Reshaping a nanobody against an SCP2 domain

A methionine on a helix is the centrepiece of the site considered here, on an SCP2 domain-containing protein from Bacillales. With the phenylalanine beside it, it offers a nanobody a hydrophobic patch, next to a strand bearing positive charges. All structures and outcomes below are computed predictions, untested by experiment.

Target sequence: MEEIKKLFTEIDGALKDNPEQVKGVQAVYQFNFHEDESTVFQLVLNGENSYTTEGKKESPDCTLTMLKEDFLAMAKGELNGTRAFMSGRLRIKGNMGLALKLQSILATYNQTKNL

Starting nanobody: EVQLVESGGGLVQPGRSLTLSCAASGFTVESWLVGWYRQAPGKQRELVAAIFREIIYYADSVKGRFTISRDNAKNSIYLQMNSLRPEDTALYYCAAIDTNRETYKRYWGQGTQVTVSS

Folding the sequences together gives this model.
């Protein structure tokens, strides 16, 4: 859990440092983990007002459910997110189009922040 | 009842091509996550290619050689396999995942054998 929390803190910092990468993007992503469904994180994309948070702060447009180790591996580029979805390891509820685009959004920040 | 029926497997020489077909019933291939897996002797079943809406995925080992396609009118999916290699030898399975249910129930065909040898 501490590694997950650190990663969302790093994403939050990257969103504030480089808001241009999400300009014009409005989406709320929720992340659930199989190991502890009571603890959730959100990525709220609203242009310059984008942020991450622990807990449910906004109504999500899509909810992604996976193992903690799979989330960390995807963030490190060790697990392809599309492969994880297409193999059923990653479960998605809500707007599938927004969820499938998430990989490209996070890849933009990985190039600048090593996410 | 959901059913997936593969066909098109066979014995071919390296460098040749095959087209696998999967006829689906009990759901529409347009609406579900559908794809192809393969299992070589002594190895785990691996995802080869999949399609969901406009998103297509290929395993690195087949990218550029294999093409997945979908025919909504025939409710079928296909795998065009070009430049076949001995390491492509496997039992190929059509698979579908019901993404409209939170359980993501998965369905398998019985498989079609592809053997690539001289």
């Amino acid at each position: 859990m501490e590694e997950i929390k650190k990663l969302f803190t790093e994403i939050d910092g990257a969103l504030k440092d480089n808001p241009e990468q999400v300009k014009g993007v409005q989406a709320v992503y929720q992340f659930n983990f199989h190991e502890d469904e009571s603890t959730v994180f959100q990525l709220v994309l609203n242009g310059e007002n984008s942020y991450t948070t622990e807990g449910k702060k906004e109504s999500p447009d899509c909810t992604l459910t996976m193992l903690k180790e799979d989330f960390l591996a995807m963030a490190k580029g060790e697990l392809n997110g599309t492969r994880a979805f297409m193999s059923g390891r990653l479960r998605i509820k809500g707007n599938m189009g927004l969820a499938l685009k998430l990989q490209s959004i996070l890849a933009t920040y990985n190039q600048t922040k090593n996410l | 009842e959901v059913q997936l029926v593969e066909s098109g497997g066979g014995l071919v020489q390296p460098g040749r091509s095959l087209t696998l077909s999967c006829a689906a019933s009990g759901f529409t291939v347009e609406s579900w996550l559908v794809g192809w897996y393969r299992q070589a002797p002594g190895k785990q079943r691996e995802l080869v290619a999949a399609i969901f809406r406009e998103i297509i995925y290929y395993a690195d080992s087949v990218k550029g050689r294999f093409t997945i396609s979908r025919d909504n009118a025939k409710n079928s999916i296909y795998l065009q396999m070009n430049s076949l290699r001995p390491e492509d030898t496997a039992l190929y399975y059509c698979a579908a995942i019901d993404t409209n249910r939170e359980t993501y129930k998965r369905y398998w065909g019985q498989g079609t054998q592809v053997t690539v040898s001289s």

Numbering is sequential along each chain and follows no antibody scheme. At the start, target Met86 is surrounded by the binder's Leu33 in CDR1, Leu47 in the framework, and Ala50, Phe52 and Ile55 in CDR2. CDR3 meets target Phe85 and the strand from Arg91 to Lys93. Each step makes substitutions in the parent, the best binder so far, and is compared with it.

The first step, I97Y, ranks lower than the parent. The binder's Ile97, in CDR3, only grazes target Met86 and Gly88, and with tyrosine there the nanobody cannot be placed reliably. A light contact need not mean spare room, and the ring may be too bulky. The starting design remains the parent.

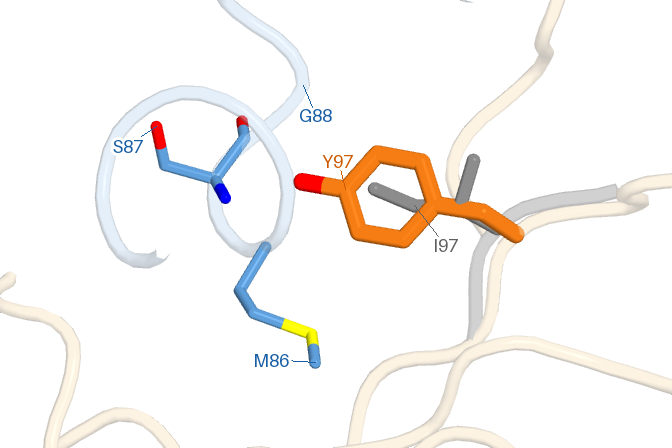
I97Y overlaid on the parent's pose near target Met86, Ser87 and Gly88, with the old side chain gray, the new one orange and target residues blue. In every panel, a dashed line is a polar contact in that particular model; only those that persist from model to model count as bonds in the text.

L33Y/Y57D/Y104W/R106Y is predicted to be deleterious. In the parent, Leu33 rests on target Phe85 and Met86, and Tyr57 of CDR2 on target Thr82 and Arg83. In CDR3, Tyr104 and Arg106 hydrogen-bond to the target backbone at Ile92 and Ser87, respectively. All these side chains change in size or chemistry, and the variant has no dependable structure, so the blame cannot be divided.

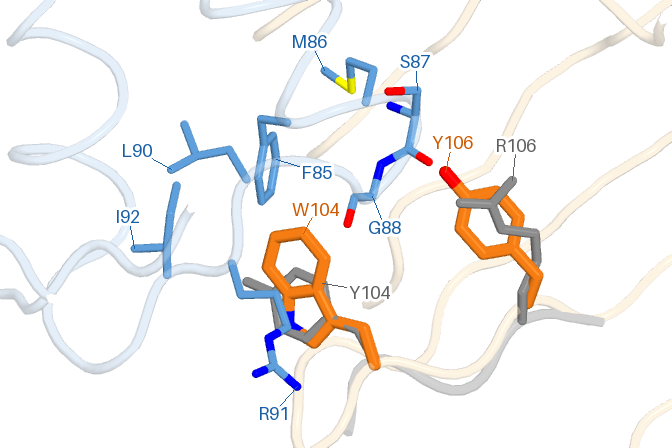
Y104W and R106Y overlaid on the parent's pose, with target Phe85, Ser87, Arg91 and Ile92.

The next step, R53K/Y57T/E102M/Y104F, is expected to hurt. The parent's Arg53, in CDR2, touches target Met96, while Glu102 in CDR3 makes a backbone hydrogen bond to target Arg91 and a salt bridge with Lys93. Methionine removes that negative charge, phenylalanine lacks the hydroxyl of Tyr104, and threonine lacks the ring of Tyr57. Any of these could matter, but the new arrangement is uncertain.

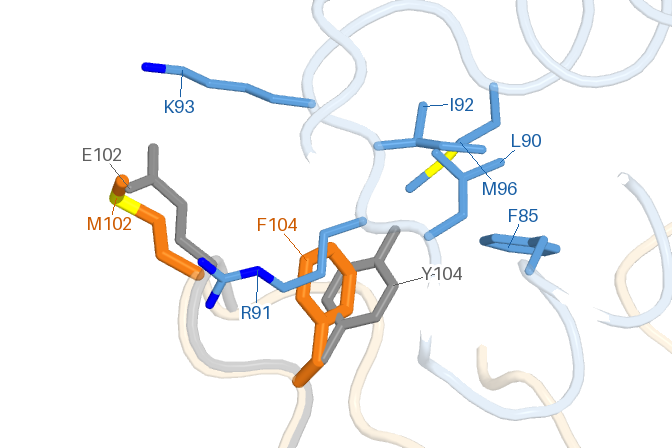
Y104F and E102M superimposed on the parent's pose, beside target Arg91, Ile92 and Lys93.

With F52L/Y57L/Y104D/R106M, the design ranks lower. The parent's Phe52 lies against target Phe85, Met86, Met96 and Leu100, a nonpolar surface well suited to a ring. The variant gives up this ring along with those of Tyr57 and Tyr104. Lost aromatic packing is a plausible cause, though no trustworthy complex emerges to show it.

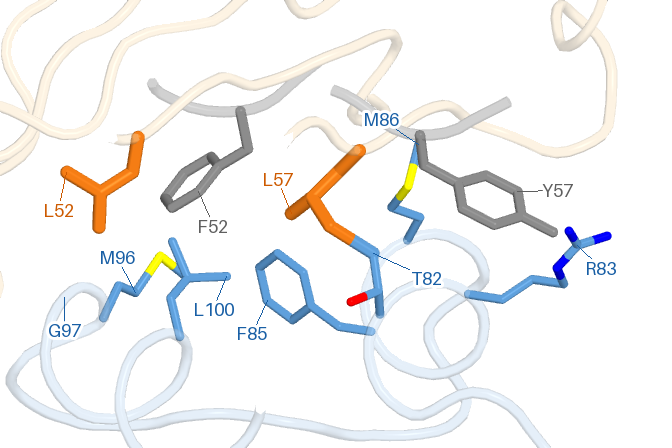
Y57L and F52L near target Thr82, Arg83, Phe85, Met86 and Met96.

For I55L/Y57W/T99I, the predicted effect is deleterious. The parent's Ile55 contacts target Met86 and Leu100, and Thr99 in CDR3 contacts target Phe85. Tryptophan enlarges the ring facing target Thr82 and Arg83, while isoleucine makes position 99 more hydrophobic. Added nonpolar bulk does not pay in this combination, and the new contacts are too uncertain to say why.

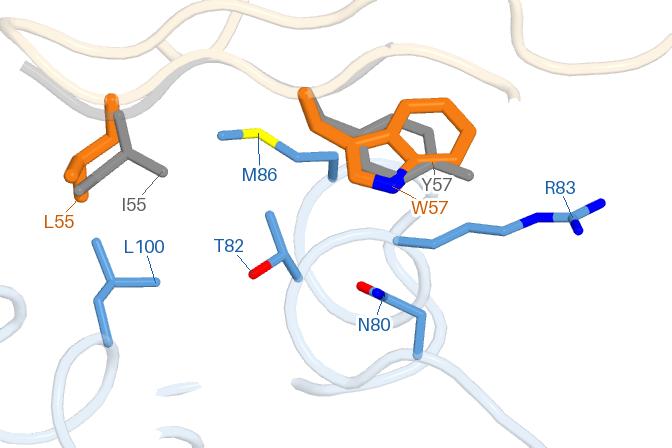
Y57W and I55L laid over the parent's pose, with target Thr82, Arg83, Met86 and Leu100.

Y57A on its own is expected to hurt. Cutting the side chain back to a methyl group removes the ring that lies against target Thr82 and Arg83, and the nanobody no longer has a well-defined position. This suggests that the broad face of tyrosine is useful even against polar residues, whose side chains also offer carbon surface.

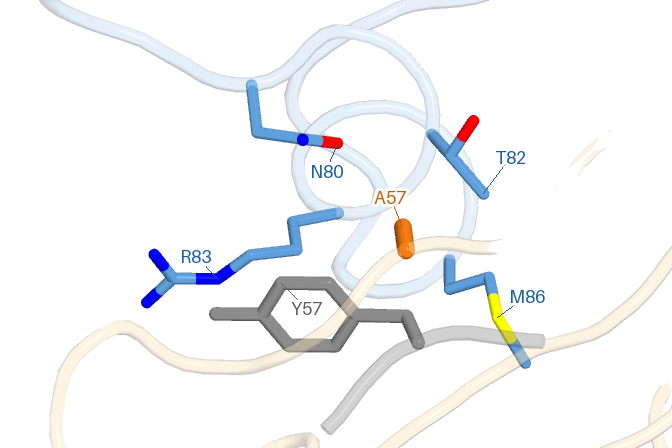
Y57A beside target Asn80, Thr82, Arg83 and Met86.

F52P/R53E/I55L, all within CDR2, ranks below the parent. The original residues together cover target Phe85, Met86, Met96 and Leu100. Proline removes an aromatic ring and restricts the backbone, while glutamate reverses the charge next to target Met96. The loop may be distorted, but the modelled complex is too doubtful to confirm this.

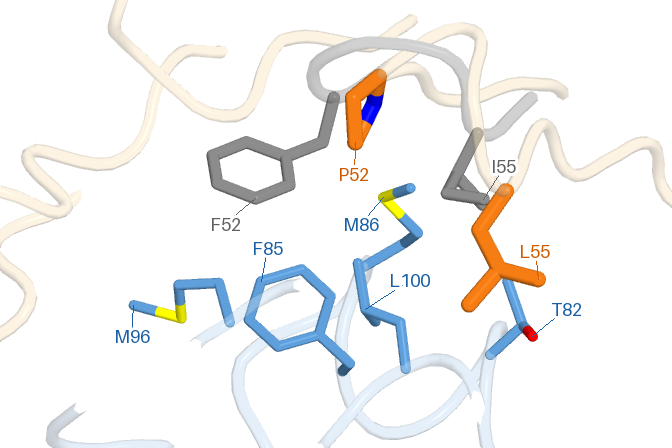
I55L and F52P overlaid on the parent's pose, facing target Phe85, Met86, Met96 and Leu100.

The substitution R106S is predicted to be deleterious. The binder's Arg106 uses its long side chain to hydrogen-bond to the backbone of target Ser87, at the end of the helix. The variant yields no convincing complex. Serine can also donate a hydrogen bond, but it is probably too short to span this gap.

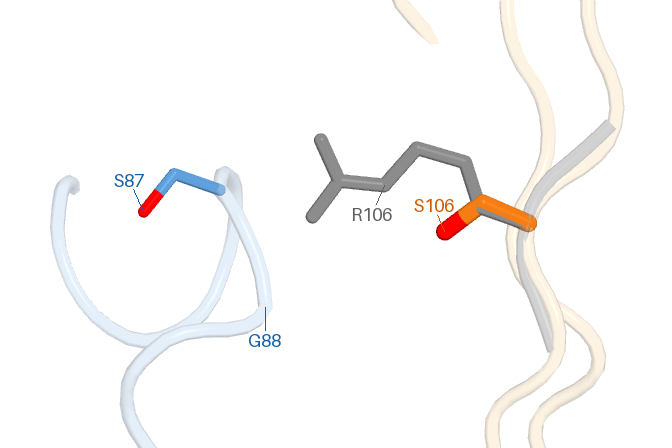
R106S superimposed on the parent's pose, near target Ser87 and Gly88.

L33K/F52N/Y57V/I97Y ranks lower. It puts a charge and an amide where Leu33 and Phe52 cover target Phe85 and Met86, removes the Tyr57 ring, and repeats the unfavorable I97Y. Polar groups are costly to bury without partners, which may contribute, though the variant's placement is unresolved. The parent is still the starting design.

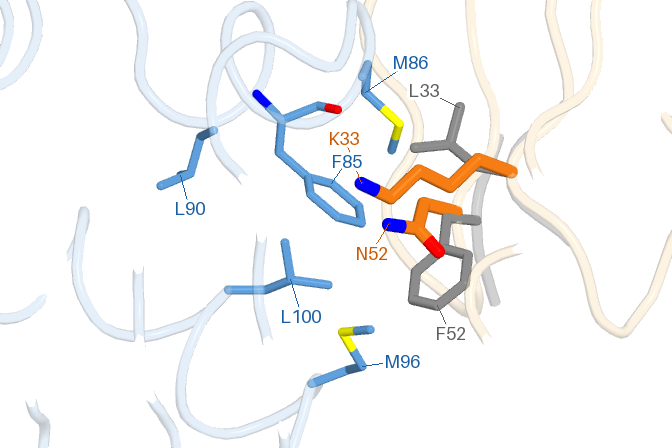
L33K and F52N laid over the parent's pose, with target Phe85, Met86, Met96 and Leu100.

Made alone, Y104V is expected to hurt. The binder's Tyr104 bridges the target's helix and strand, lying against Phe85 and Arg91 while hydrogen-bonding to the backbone of Ile92. Valine has neither the reach nor the hydroxyl, and no reliable fit is found. This step does not separate the value of the ring from that of the bond.

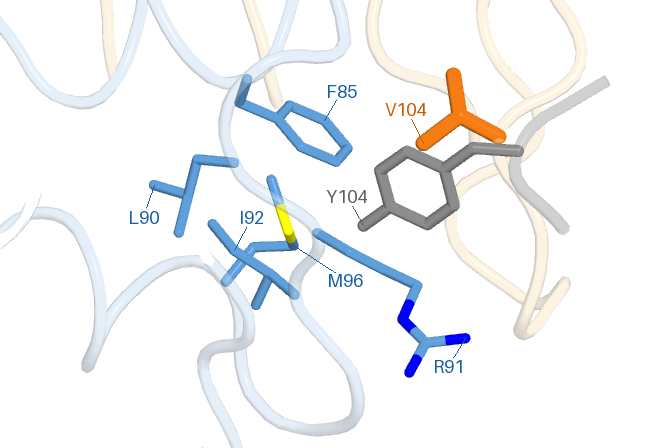
Y104V next to target Phe85, Arg91 and Ile92.

The substitution L33N is predicted to be beneficial. Where leucine offers only nonpolar contact with target Phe85 and Met86, asparagine hydrogen-bonds to the backbone of both and still rests against Met86. Elsewhere, Tyr57 gains contact with target Met86 and Thr103 gains a backbone hydrogen bond to target Arg91, while Phe52 loses touch with target Met96 and Leu100. An amide of about leucine's size probably fits the same space while satisfying backbone groups, although the other shifts may contribute. This variant becomes the parent.

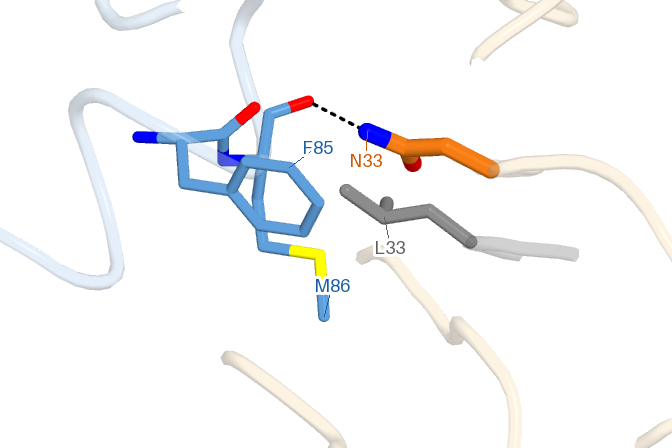
L33N beside target Phe85 and Met86.

E102D is predicted to be neutral. The shorter aspartate keeps both the backbone hydrogen bond to target Arg91 and the salt bridge with Lys93, so either acid seems to serve. Phe52 picks up contact with target Met96, and Thr99 with target Phe85, without a clear benefit. The parent keeps Glu102.

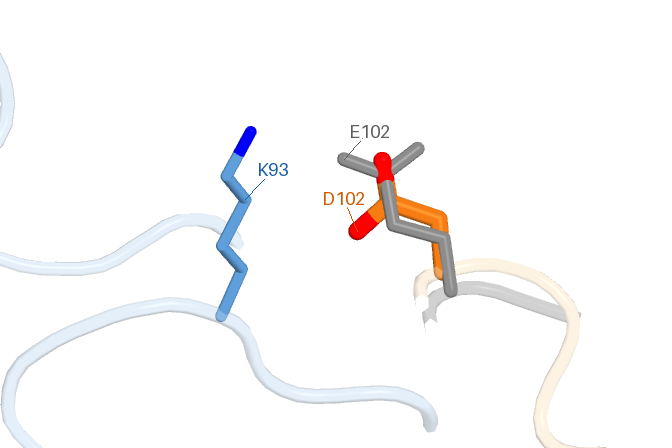
E102D next to target Lys93.

N33L/E102R/Y104F ranks far lower. Leucine gives up the backbone bonds of Asn33, arginine puts a positive charge where Glu102 pairs with target Lys93, and phenylalanine cannot make the hydroxyl bond to target Ile92. The reversal at position 33 undoes an earlier gain, but with no credible structure the share of each substitution is unknown.

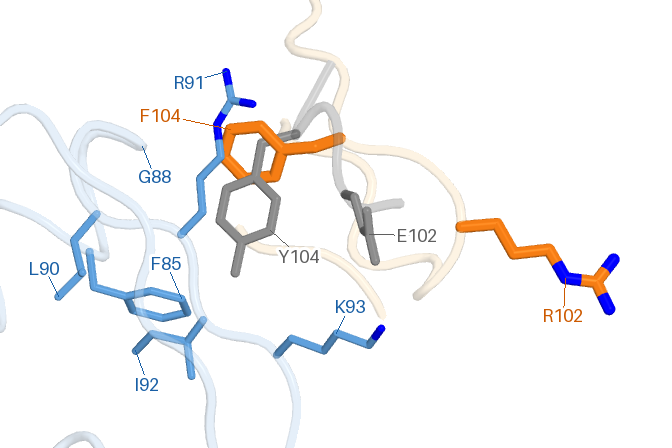
Y104F and E102R overlaid on the parent's pose, with target Phe85, Arg91, Ile92 and Lys93.

With F52Y, the design ranks about level with the parent. Either ring lies against target Phe85 and Met86, and the added hydroxyl finds no new partner. The shared aromatic face appears to be what counts, and Phe52 stays.

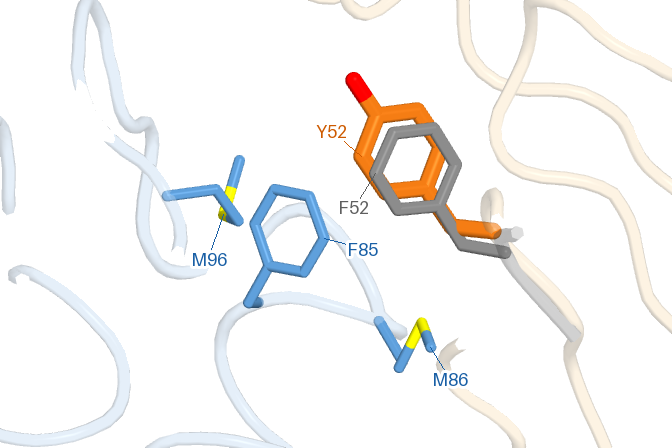
F52Y near target Phe85, Met86 and Met96.

I51V/I55V/I97V is expected to hurt greatly. Each substitution trims a single carbon. The parent's Ile55 sits against target Met86 and Leu100, whereas Ile51 in CDR2 only brushes target Met86, and Ile97 skims target Met86, Ser87 and Gly88. The variant cannot be positioned with confidence. Small packing losses may add up, at the interface or within the nanobody, and none of these substitutions is kept.

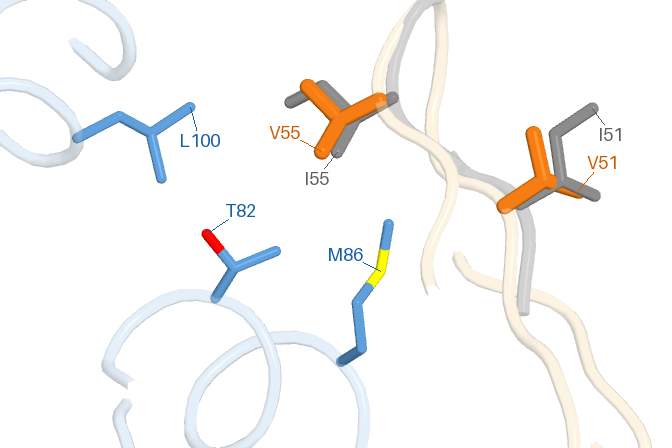
I55V and I51V superimposed on the parent's pose, near target Thr82, Met86 and Leu100.

The substitution N33K is predicted to be strongly deleterious. Lysine touches target Phe85 and Met86 and keeps the bond to the Phe85 backbone, but loses the one to Met86. Leu47, Tyr57 and Tyr104 also lose contact with target Ser87, Met86 and Phe85, respectively, although Ile97 gains contact with target Ser87. A long, charged side chain seems to fit poorly here and to unsettle the surrounding interface. The parent keeps Asn33.

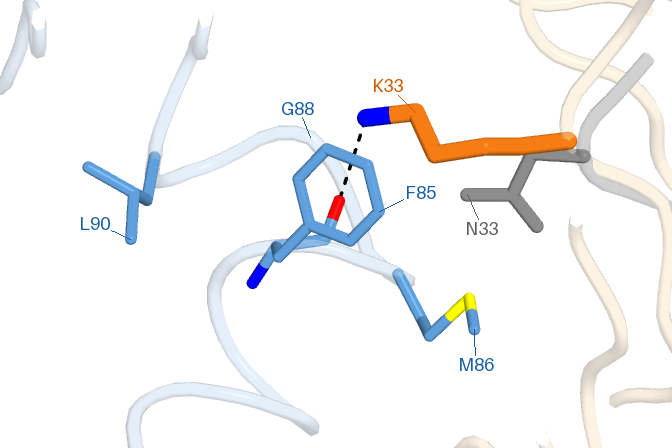
N33K with target Phe85, Met86, Gly88 and Leu90.

I51V/T99V/E102D/T103D is expected to help. Val99 presses against target Phe85, which threonine only grazes, and Val51 remains at the fringe of target Met86. Asp102 and Asp103 preserve the backbone hydrogen bonds to target Arg91, although the salt bridge with Lys93 disappears. Better nonpolar contact, or extra negative charge near the basic strand, could explain the gain. E102D alone is neutral and the others are not isolated, so none can take the credit. All four pass into the new parent.

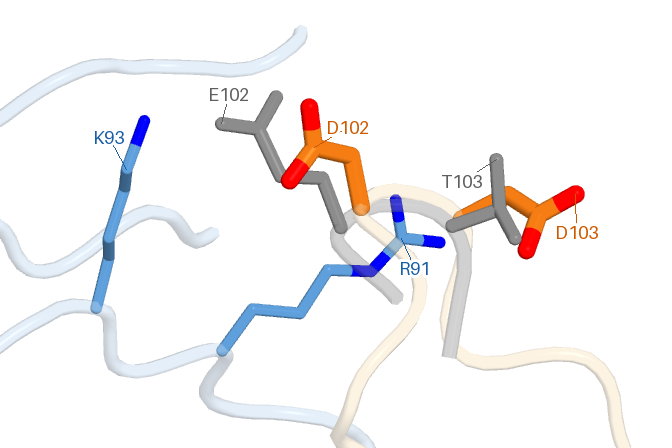
E102D and T103D beside target Arg91 and Lys93.

N33I/V51I/I55L ranks higher and becomes the parent. Ile33 trades the backbone bonds of asparagine for nonpolar contact with target Phe85 and Met86. Leu55 keeps target Met86 and Leu100 and also reaches Thr82. The restored Ile51 only brushes target Met86, and Val99 loses its packing against target Phe85. Fuller coverage of the helix may outweigh the lost bonds, but the gain belongs to the set, and I55L also appears in earlier combinations that rank lower.

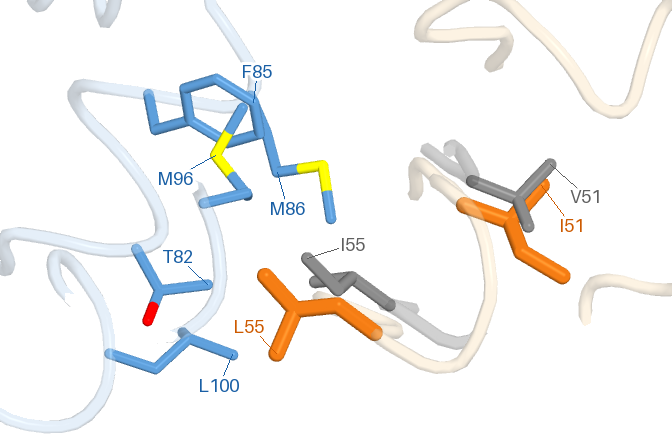
I55L and V51I near target Thr82, Phe85, Met86 and Leu100.

This design is the best overall and ranks far above the start, from which it differs by L33I/I55L/T99V/E102D/T103D. Its interface is predicted with moderate confidence.

Final nanobody: EVQLVESGGGLVQPGRSLTLSCAASGFTVESWIVGWYRQAPGKQRELVAAIFRELIYYADSVKGRFTISRDNAKNSIYLQMNSLRPEDTALYYCAAIDVNRDDYKRYWGQGTQVTVSS

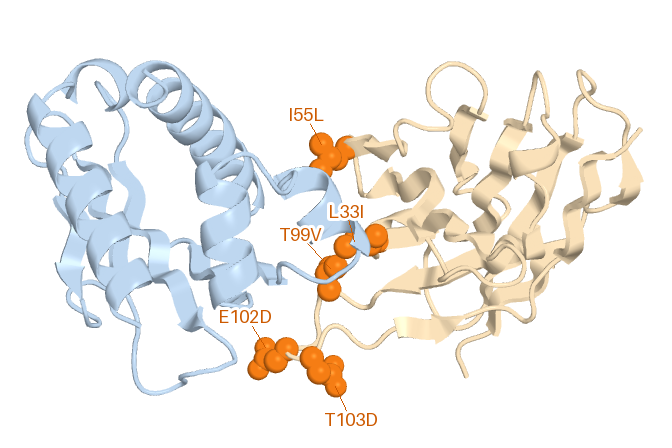
The whole final complex, with the target pale blue, the binder pale orange and the side chains that differ from the start as orange spheres.

The predictions favor a binder that encloses target Met86 and covers Phe85, here with Ile33, Leu47, Ala50, Phe52, Leu55 and Tyr57. Binder position 33 suits a medium-sized, uncharged side chain: asparagine bonding to the backbone, or isoleucine in the company of Ile51 and Leu55. Position 52 accepts phenylalanine or tyrosine, position 55 carries isoleucine or leucine in every parent, and position 57 favors keeping tyrosine against target Thr82 and Arg83.

In CDR3, the predictions favor Tyr104 and Arg106, which reach the target backbone at Ile92 and Ser87. Position 102 takes either acid, and its backbone bond to target Arg91 persists in the best design while the salt bridge does not. The substitutions to avoid are lysine at 33, tyrosine at 97, and short side chains at 57, 104 or 106. Trimming the isoleucines at 51, 55 and 97 together is also disfavored, and a positive charge at 102 is suspect, though it appears only in combination.